The target was an MmpS family membrane protein from Chitinophaga.

Target sequence: MKLSQKLLLLSTLLLALFFTACKGKKDDPAPSGHKVKFKAIATAGSKITNTQFGASGGEVTSASNLNVTTWESPEVTYPGNVVSVYLGVGGDGKDANAVLKAQIYVDGVLKKESVTTGTVFIANVIYTF

Starting binder sequence: DDDEPQIVKTKPMSIEEMMKNFMLNILRNFKLKIKRKKKKGKDDKDKEKELEEEIEKFREQLKKMMEEFEEFKEKEKEAREQ

Folding the sequences together gives this model.
């Protein structure tokens, strides 16, 4: 390769880096969102009494005085810059063998689950994107 | 007792604040449950033993939650230092 060809290739590479860096950073300041659903599932005869969910730095939704064996949130779309989501679940197991599963789904896929057993249910689930 | 489901939306919170708030809500709910059970089972030794076991199970679960909370805070600190 002649020296002029090497200088041309270097200039082209520099322009490509400059174009890519400016374009990508200026035209797309926010990532795509996350579709999240929270679920809690308990052994039949058990009772889910409390739930709390939200995203870090976002609005928190709390439910109390529930009397259900299964529970799910609405699907919530969080901004793509959200770092993590939280689910808290409380309830009463029907006996010492009762099971509570607290779950975080992202885009229809189970990403995190907490499993607890017994007559007292307390579960926390944190998922970091 | 008129215990109707309640849904409340509150101001923005950090994960740390959400975990603290949930611990307080669960504790309040548990205290009310135990108080109600004490009224129904007054002067019943077998019921008192069941309540003591339930309180110990709650304490164990709350301790686990507090340990998870401290682990979360430590992970957050490590992430900031990198």
């Amino acid at each position: 390769m002649k020296l002029s060809q090497k200088l041309l290739l270097l200039s082209t590479l520099l322009l490509a880096l400059f174009f890519t860096a400016c374009k990508g950073k200026k035209d797309d300041p926010a990532p795509s969102g996350h579709k999240v659903k929270f679920k809690a599932i308990a052994t039949a005869g058990s009772k889910i009494t409390n739930t709390q969910f939200g995203a870090s730095g976002g609005e928190v939704t709390s439910a109390s005085n529930l009397n259900v064996t299964t529970w799910e949130s609405p699907e919530v779309t969080y901004p793509g810059n959200v770092v993590s989501v939280y689910l808290g679940v409380g309830g009463d197991g029907k006996d010492a063998n009762a099971v509570l599963k607290a779950q975080i789904y992202v885009d229809g896929v189970l990403k995190k689950e907490s499993v607890t057993t017994g007559t007292v249910f307390i579960a926390n689930v944190i998922y970091t994107f | 007792d008129d215990d109707e489901p309640q849904i409340v939306k509150t101001k923005p919170m950090s994960i740390e604040e959400m975990m603290k708030n949930f611990m307080l809500n669960i504790l309040r709910n548990f205290k009310l449950k135990i108080k109600r059970k004490k009224k129904k089972g007054k002067d019943d030794k077998d019921k008192e033993k069941e309540l003591e076991e339930e309180i110990e199970k709650f304490r164990e679960q709350l301790k686990k939650m507090m340990e998870e909370f401290e682990e979360f805070k430590e992970k957050e600190k490590e992430a900031r230092e990198q």

All structures and outcomes described here were computed, and none was measured.

The first trial combined K33L in helix 1 with F58L in helix 2, and predicted affinity decreased sharply. Binder K33 had formed a salt bridge with target D92, which leucine could not replace. Binder F58 had rested on target V120 and I122, whereas L58 only grazed I122. Either loss could have contributed, and the starting design remained the baseline.

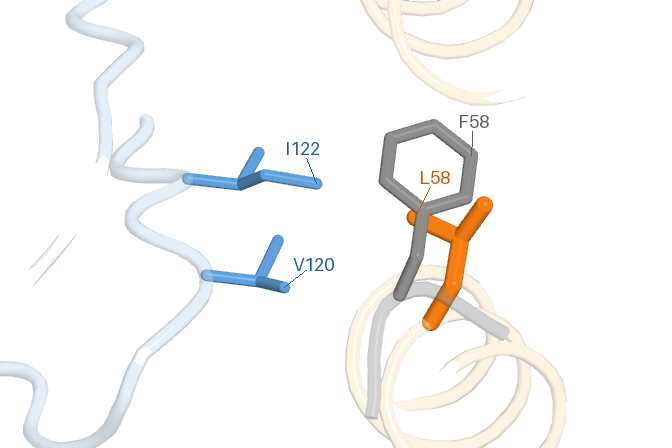
F58L beside target V120 and I122, with the old side chain gray, the new one orange and target residues blue. Throughout, dashed lines are the polar contacts of just the one model drawn; the discussion ignores those that don't recur across predictions.

M13N, in the loop before helix 1, was tried with the helical substitutions M19Y and N21R, and the calculation strongly disfavored the set. The binder shifted, and its residue 13 lost both backbone hydrogen bonds to target G57 and G58 and packing against V60. Binder Y19 still met target Y86, but no longer N124 or I126.

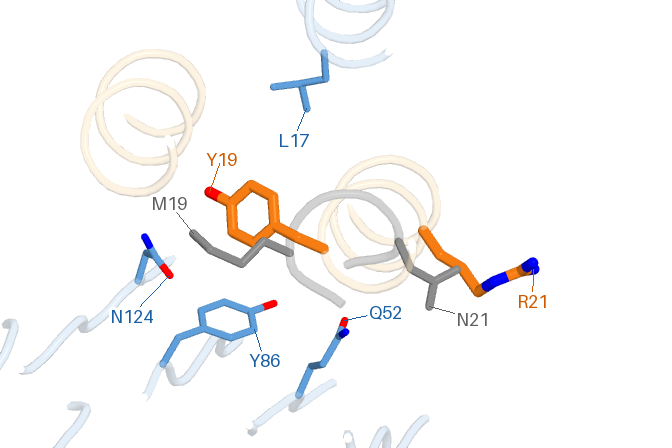
M19Y and N21R near target Q52, Y86 and N124, with the old binder superposed on the new pose.

E4F, near the N terminus, together with M19F and F22R in helix 1, was predicted to be highly damaging. The ring of binder F22 had covered target N50, T51, Q52, Y86, G88 and V89. Arginine retained packing only on G88 and hydrogen-bonded to target V89 and N124, probably a poor exchange for broad aromatic contact. Binder F4 also lost the backbone bond to target N65, and F19 found no stable partner.

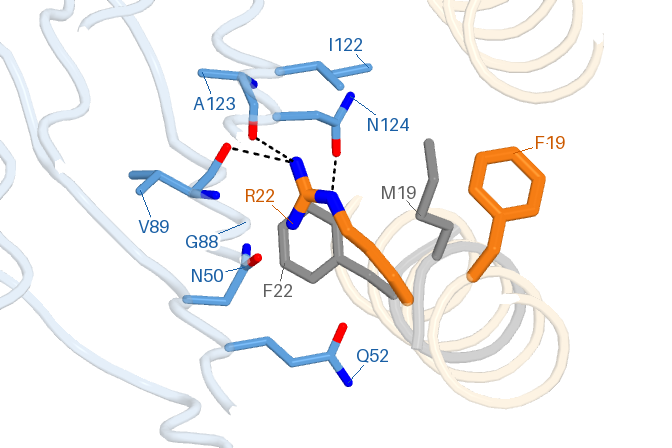
F22R and M19F with target N50, Q52, G88, V89 and N124.

A variant carrying M13P, F22H and, in helix 2, K57E scored far below the baseline. Proline, which lacks an amide hydrogen, kept the backbone bond to target G57 but not G58. Histidine bonded to the backbone of target V89 and A123 but packed against less of the sheet than phenylalanine. New hydrogen bonds from binder E57 to target T119 evidently did not compensate.

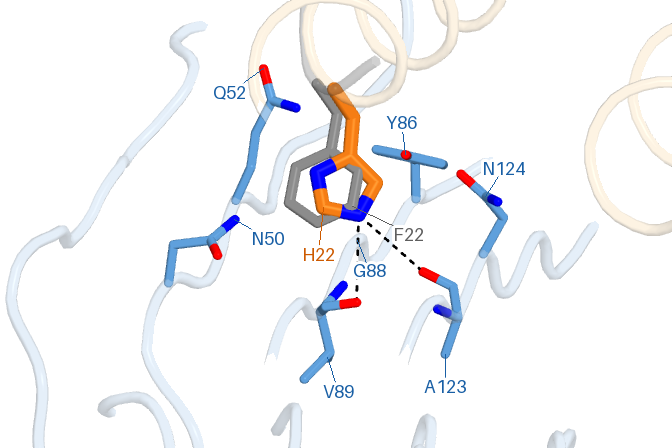
F22H among target Y86, G88, V89 and A123.

The predicted effect of I15W and M18K, both early in helix 1, was negative. Tryptophan left the isoleucine's contacts with target S84, V85 and I126 for the stretch from Q52 to A55, while lysine kept only target V60 of the methionine's partners. The binder moved, losing its backbone bonds to target S62, S64 and N65, which suggested that added bulk or charge here disturbed the strand pairing.

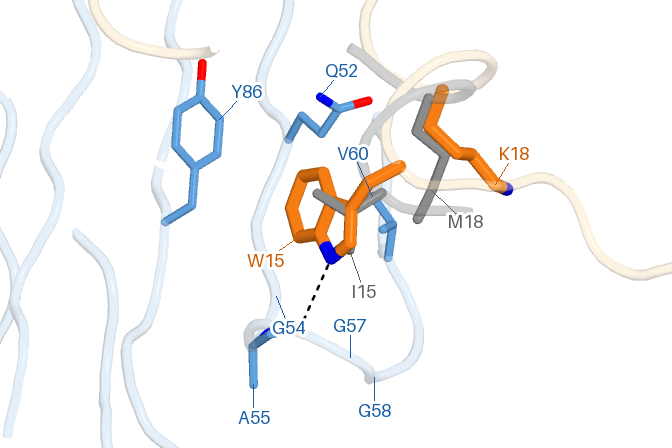
I15W and M18K near target Q52, A55, V60 and Y86, with the old binder overlaid on the new pose.

With M13F and F58Y, predicted affinity decreased. Both residues preserved their predecessors' contacts, while elsewhere binder M19 lost target I126 and binder N21 gained a hydrogen bond to target Q52. These small differences did not clearly explain the result.

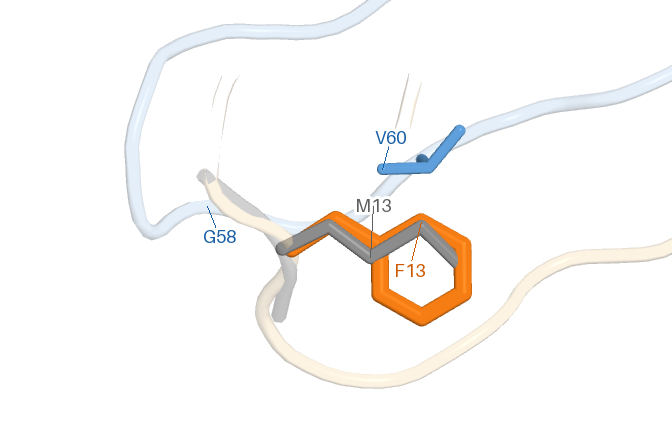
M13F next to target G58 and V60.

Q6K in the binder's strand, with F22N and N29S in helix 1, was disfavored by the calculation. Binder K6 maintained the backbone pairing with target S64, but S29 lost the hydrogen bond to target N50. Binder N22 replaced most of the ring's packing with hydrogen bonds to target N50, Y86, A123 and N124, again suggesting that polar contacts were an inadequate substitute.

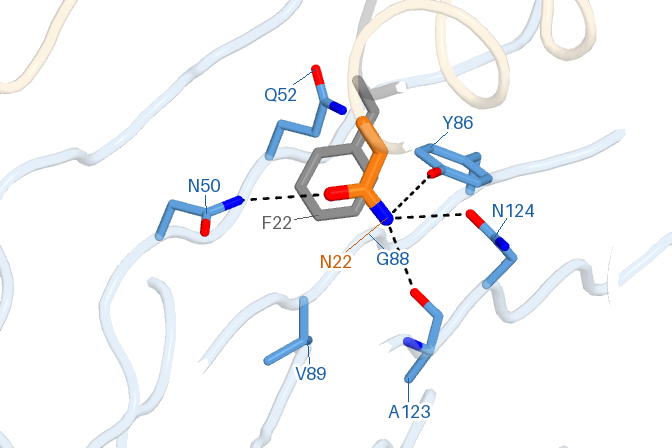
F22N with target N50, Y86, G88, A123 and N124.

M19F in helix 1 was next paired with M65S in helix 2, and predicted affinity increased. Both methionines had touched target N124; now F19 lay against it, without the former Y86 and I126 contacts, and the short serine scarcely reached it. Binder M18 and N21 gained hydrogen bonds to target Q52, and binder M23 met target I122, although binder Q61 lost its bond to target T116. Serine may have made room for the ring, but neither substitution was tested alone. This design became the baseline.

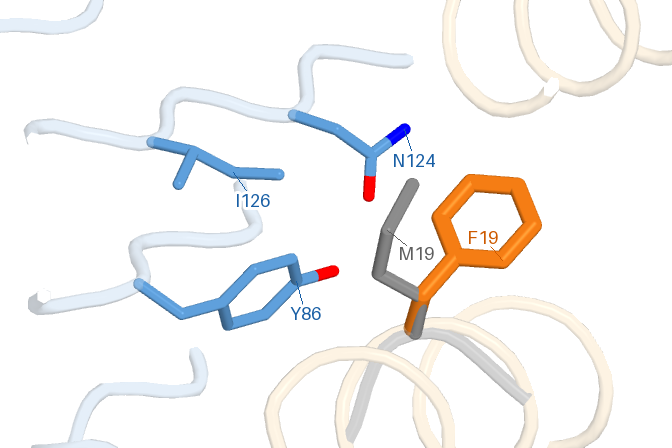
M19F beside target Y86, N124 and I126.

On this background, M18I with F22N had a strongly negative predicted effect. The branched isoleucine kept target V60 and Y86 but no longer covered G54. Asparagine again traded much of the aromatic packing for hydrogen bonds to target N50, Y86 and N124. Because glycines leave shallow hollows in a sheet, the original side chains may have fitted better over target G54 and G88.

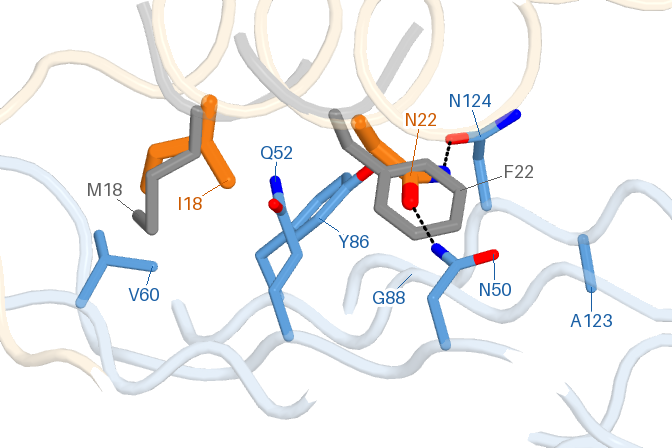
F22N and M18I among target N50, Q52, V60, Y86 and N124.

The combination of I26V in helix 1 with E54L and Q61K in helix 2 was predicted to be advantageous. Valine gave up target N50 but retained I122, and leucine removed a negative charge close to target D92. Lysine continued to lie across target V120 and I122 while adding hydrogen bonds to T116 and the backbone of T117 and V120. Reduced repulsion and the new bonds were both plausible contributors, and all three substitutions entered the baseline.

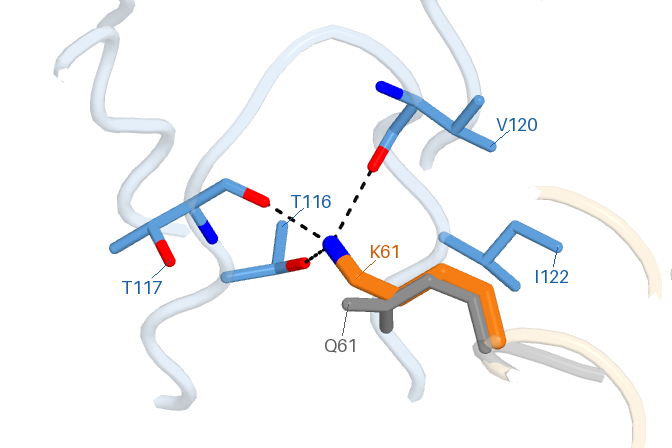
Q61K with target T116, T117, V120 and I122.

P5I, just before the binder's strand, with F58L and F69D in helix 2, scored far below this baseline. Isoleucine gained contact with target L66, but leucine lost target V120, and aspartate abandoned the ring's contact with target I126. Binder K61 also lost its bonds to target T116 and T117. Poorer contact along helix 2 probably outweighed any gains.

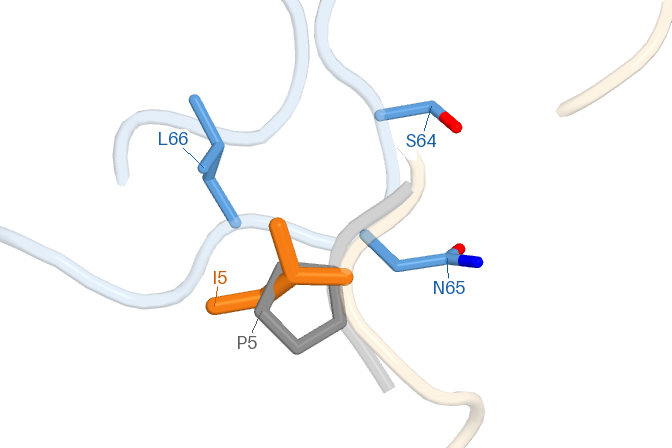
P5I alongside target S64, N65 and L66.

N21L and N29S in helix 1 were predicted to be tolerated, with no clear gain, and were not retained. Leucine replaced a hydrogen bond to target Q52 with packing on the same residue, while serine bonded to target N50, which the baseline asparagine only brushed. These exchanges may have roughly balanced.

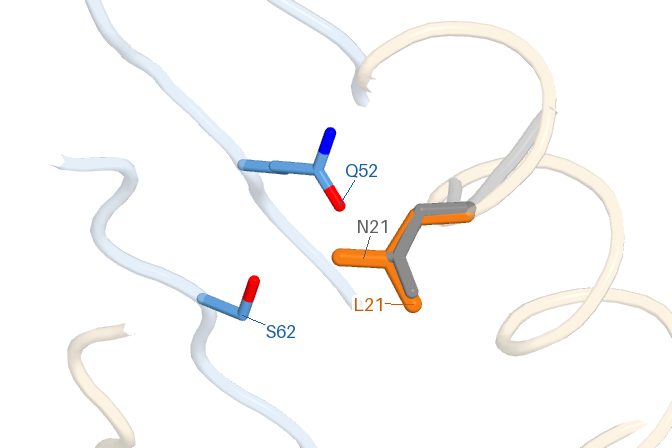
N21L near target Q52 and S62.

Predicted affinity was essentially unchanged by M13L, N29M and K57L, so the baseline stood. Binder L13 reproduced the backbone bonds to target G57 and G58 and the packing on V60. Binder M29 remained marginal to the interface, and the closer contact of L57 with target V120 brought no evident net benefit.

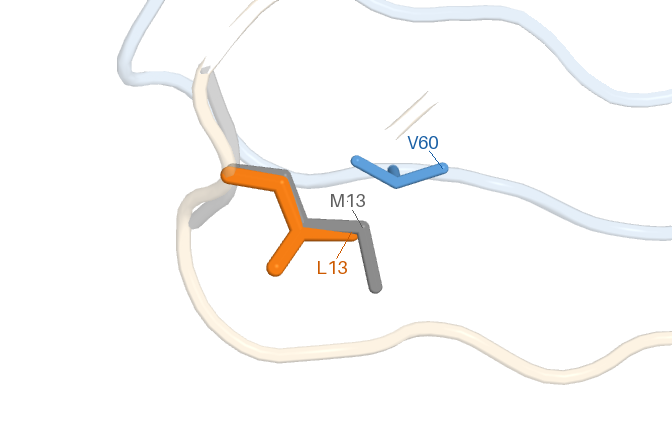
L13 from the M13L substitution beside target V60, with the old binder superposed on the new pose.

M13F, I15V and F22Y together were strongly disfavored by the calculation. The pose changed, and binder F13 lost the contacts it had preserved in the earlier M13F trial. Valine kept target S56 but not S84. Tyrosine hydrogen-bonded to target V89, A123 and N124 while leaving N50, T51 and Y86. Accommodating its hydroxyl may have displaced the helix, although that effect was not isolated.

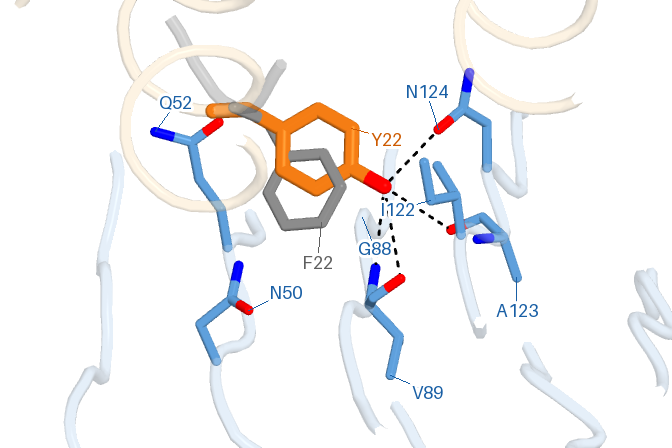
F22Y among target Q52, G88, V89, A123 and N124.

K11R, in the loop after the strand, combined with K57E scored about level with the baseline and was not carried forward. Arginine, like lysine, hardly engaged the target. Glutamate gained hydrogen bonds to target T119 and V120, perhaps offset as binder K61 lost target T116 and binder F22 lost target N50 and T51.

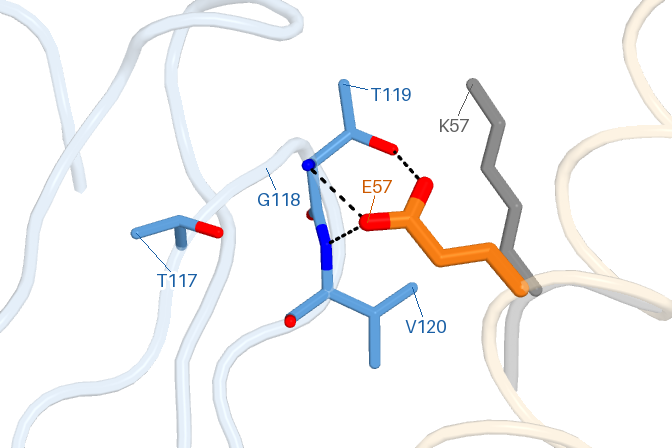
K57E with target T117, G118, T119 and V120.

For D1N at the N terminus together with K11R, the predicted effect was neutral, and the baseline was kept. Binder residue 1 made no persistent contact in either form, and residue 11 stayed at the fringe near target G58 and V60.

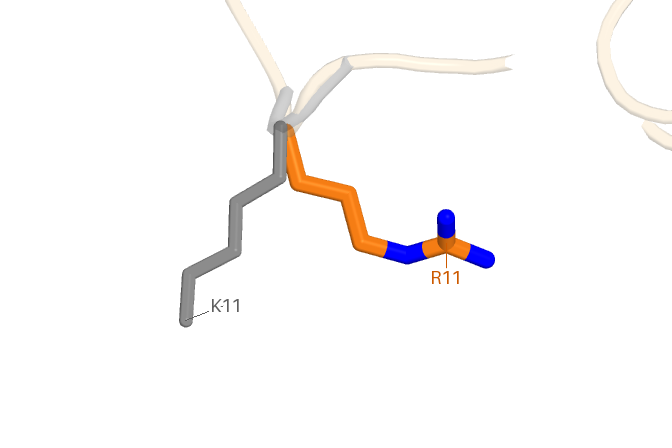
K11R, with no target residue close enough to be drawn.

The best design overall carried M19F, I26V, E54L, Q61K and M65S. It scored far above the starting design, and its interface was predicted with confidence.

Final binder sequence: DDDEPQIVKTKPMSIEEMFKNFMLNVLRNFKLKIKRKKKKGKDDKDKEKELEELIEKFREKLKKSMEEFEEFKEKEKEAREQ

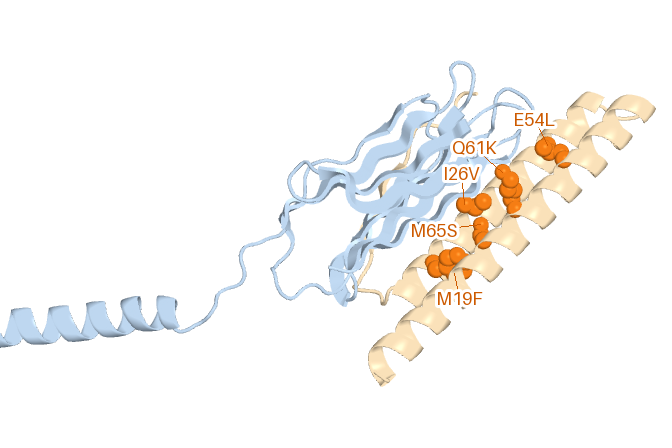
The final complex, with the target pale blue, the binder pale orange and side chains that differ from the start as orange spheres.

Taken together, the predictions favored a binder that paired its backbone at positions 6, 8 and 10 with target S64, S62 and V60, and at position 13 with target G57 and G58, where methionine or leucine served. Helix 1 did best with I15, M18 over target G54, and especially F22 over target G88; every variant replacing F22 was disfavored, though each carried other substitutions. Binder F19 paired with a small S65 suited the region around target N124.

Farther along the sheet, the calculation favored binder F58 and K61 on target V120 and I122, with the lysine also bonding to target T116, and the aromatic F69 and F72 on target I126. Near target D92, it favored a positive K33 and an uncharged residue 54. Binder positions 1, 11, 21, 29 and 57 tolerated some variation. The changes to avoid, inferred from combined substitutions, were polar groups at binder position 22, extra bulk at 15, charge or branching at 18, a smaller or hydroxylated side chain at 58, an acid at 69, and anything that disrupted the backbone pairing.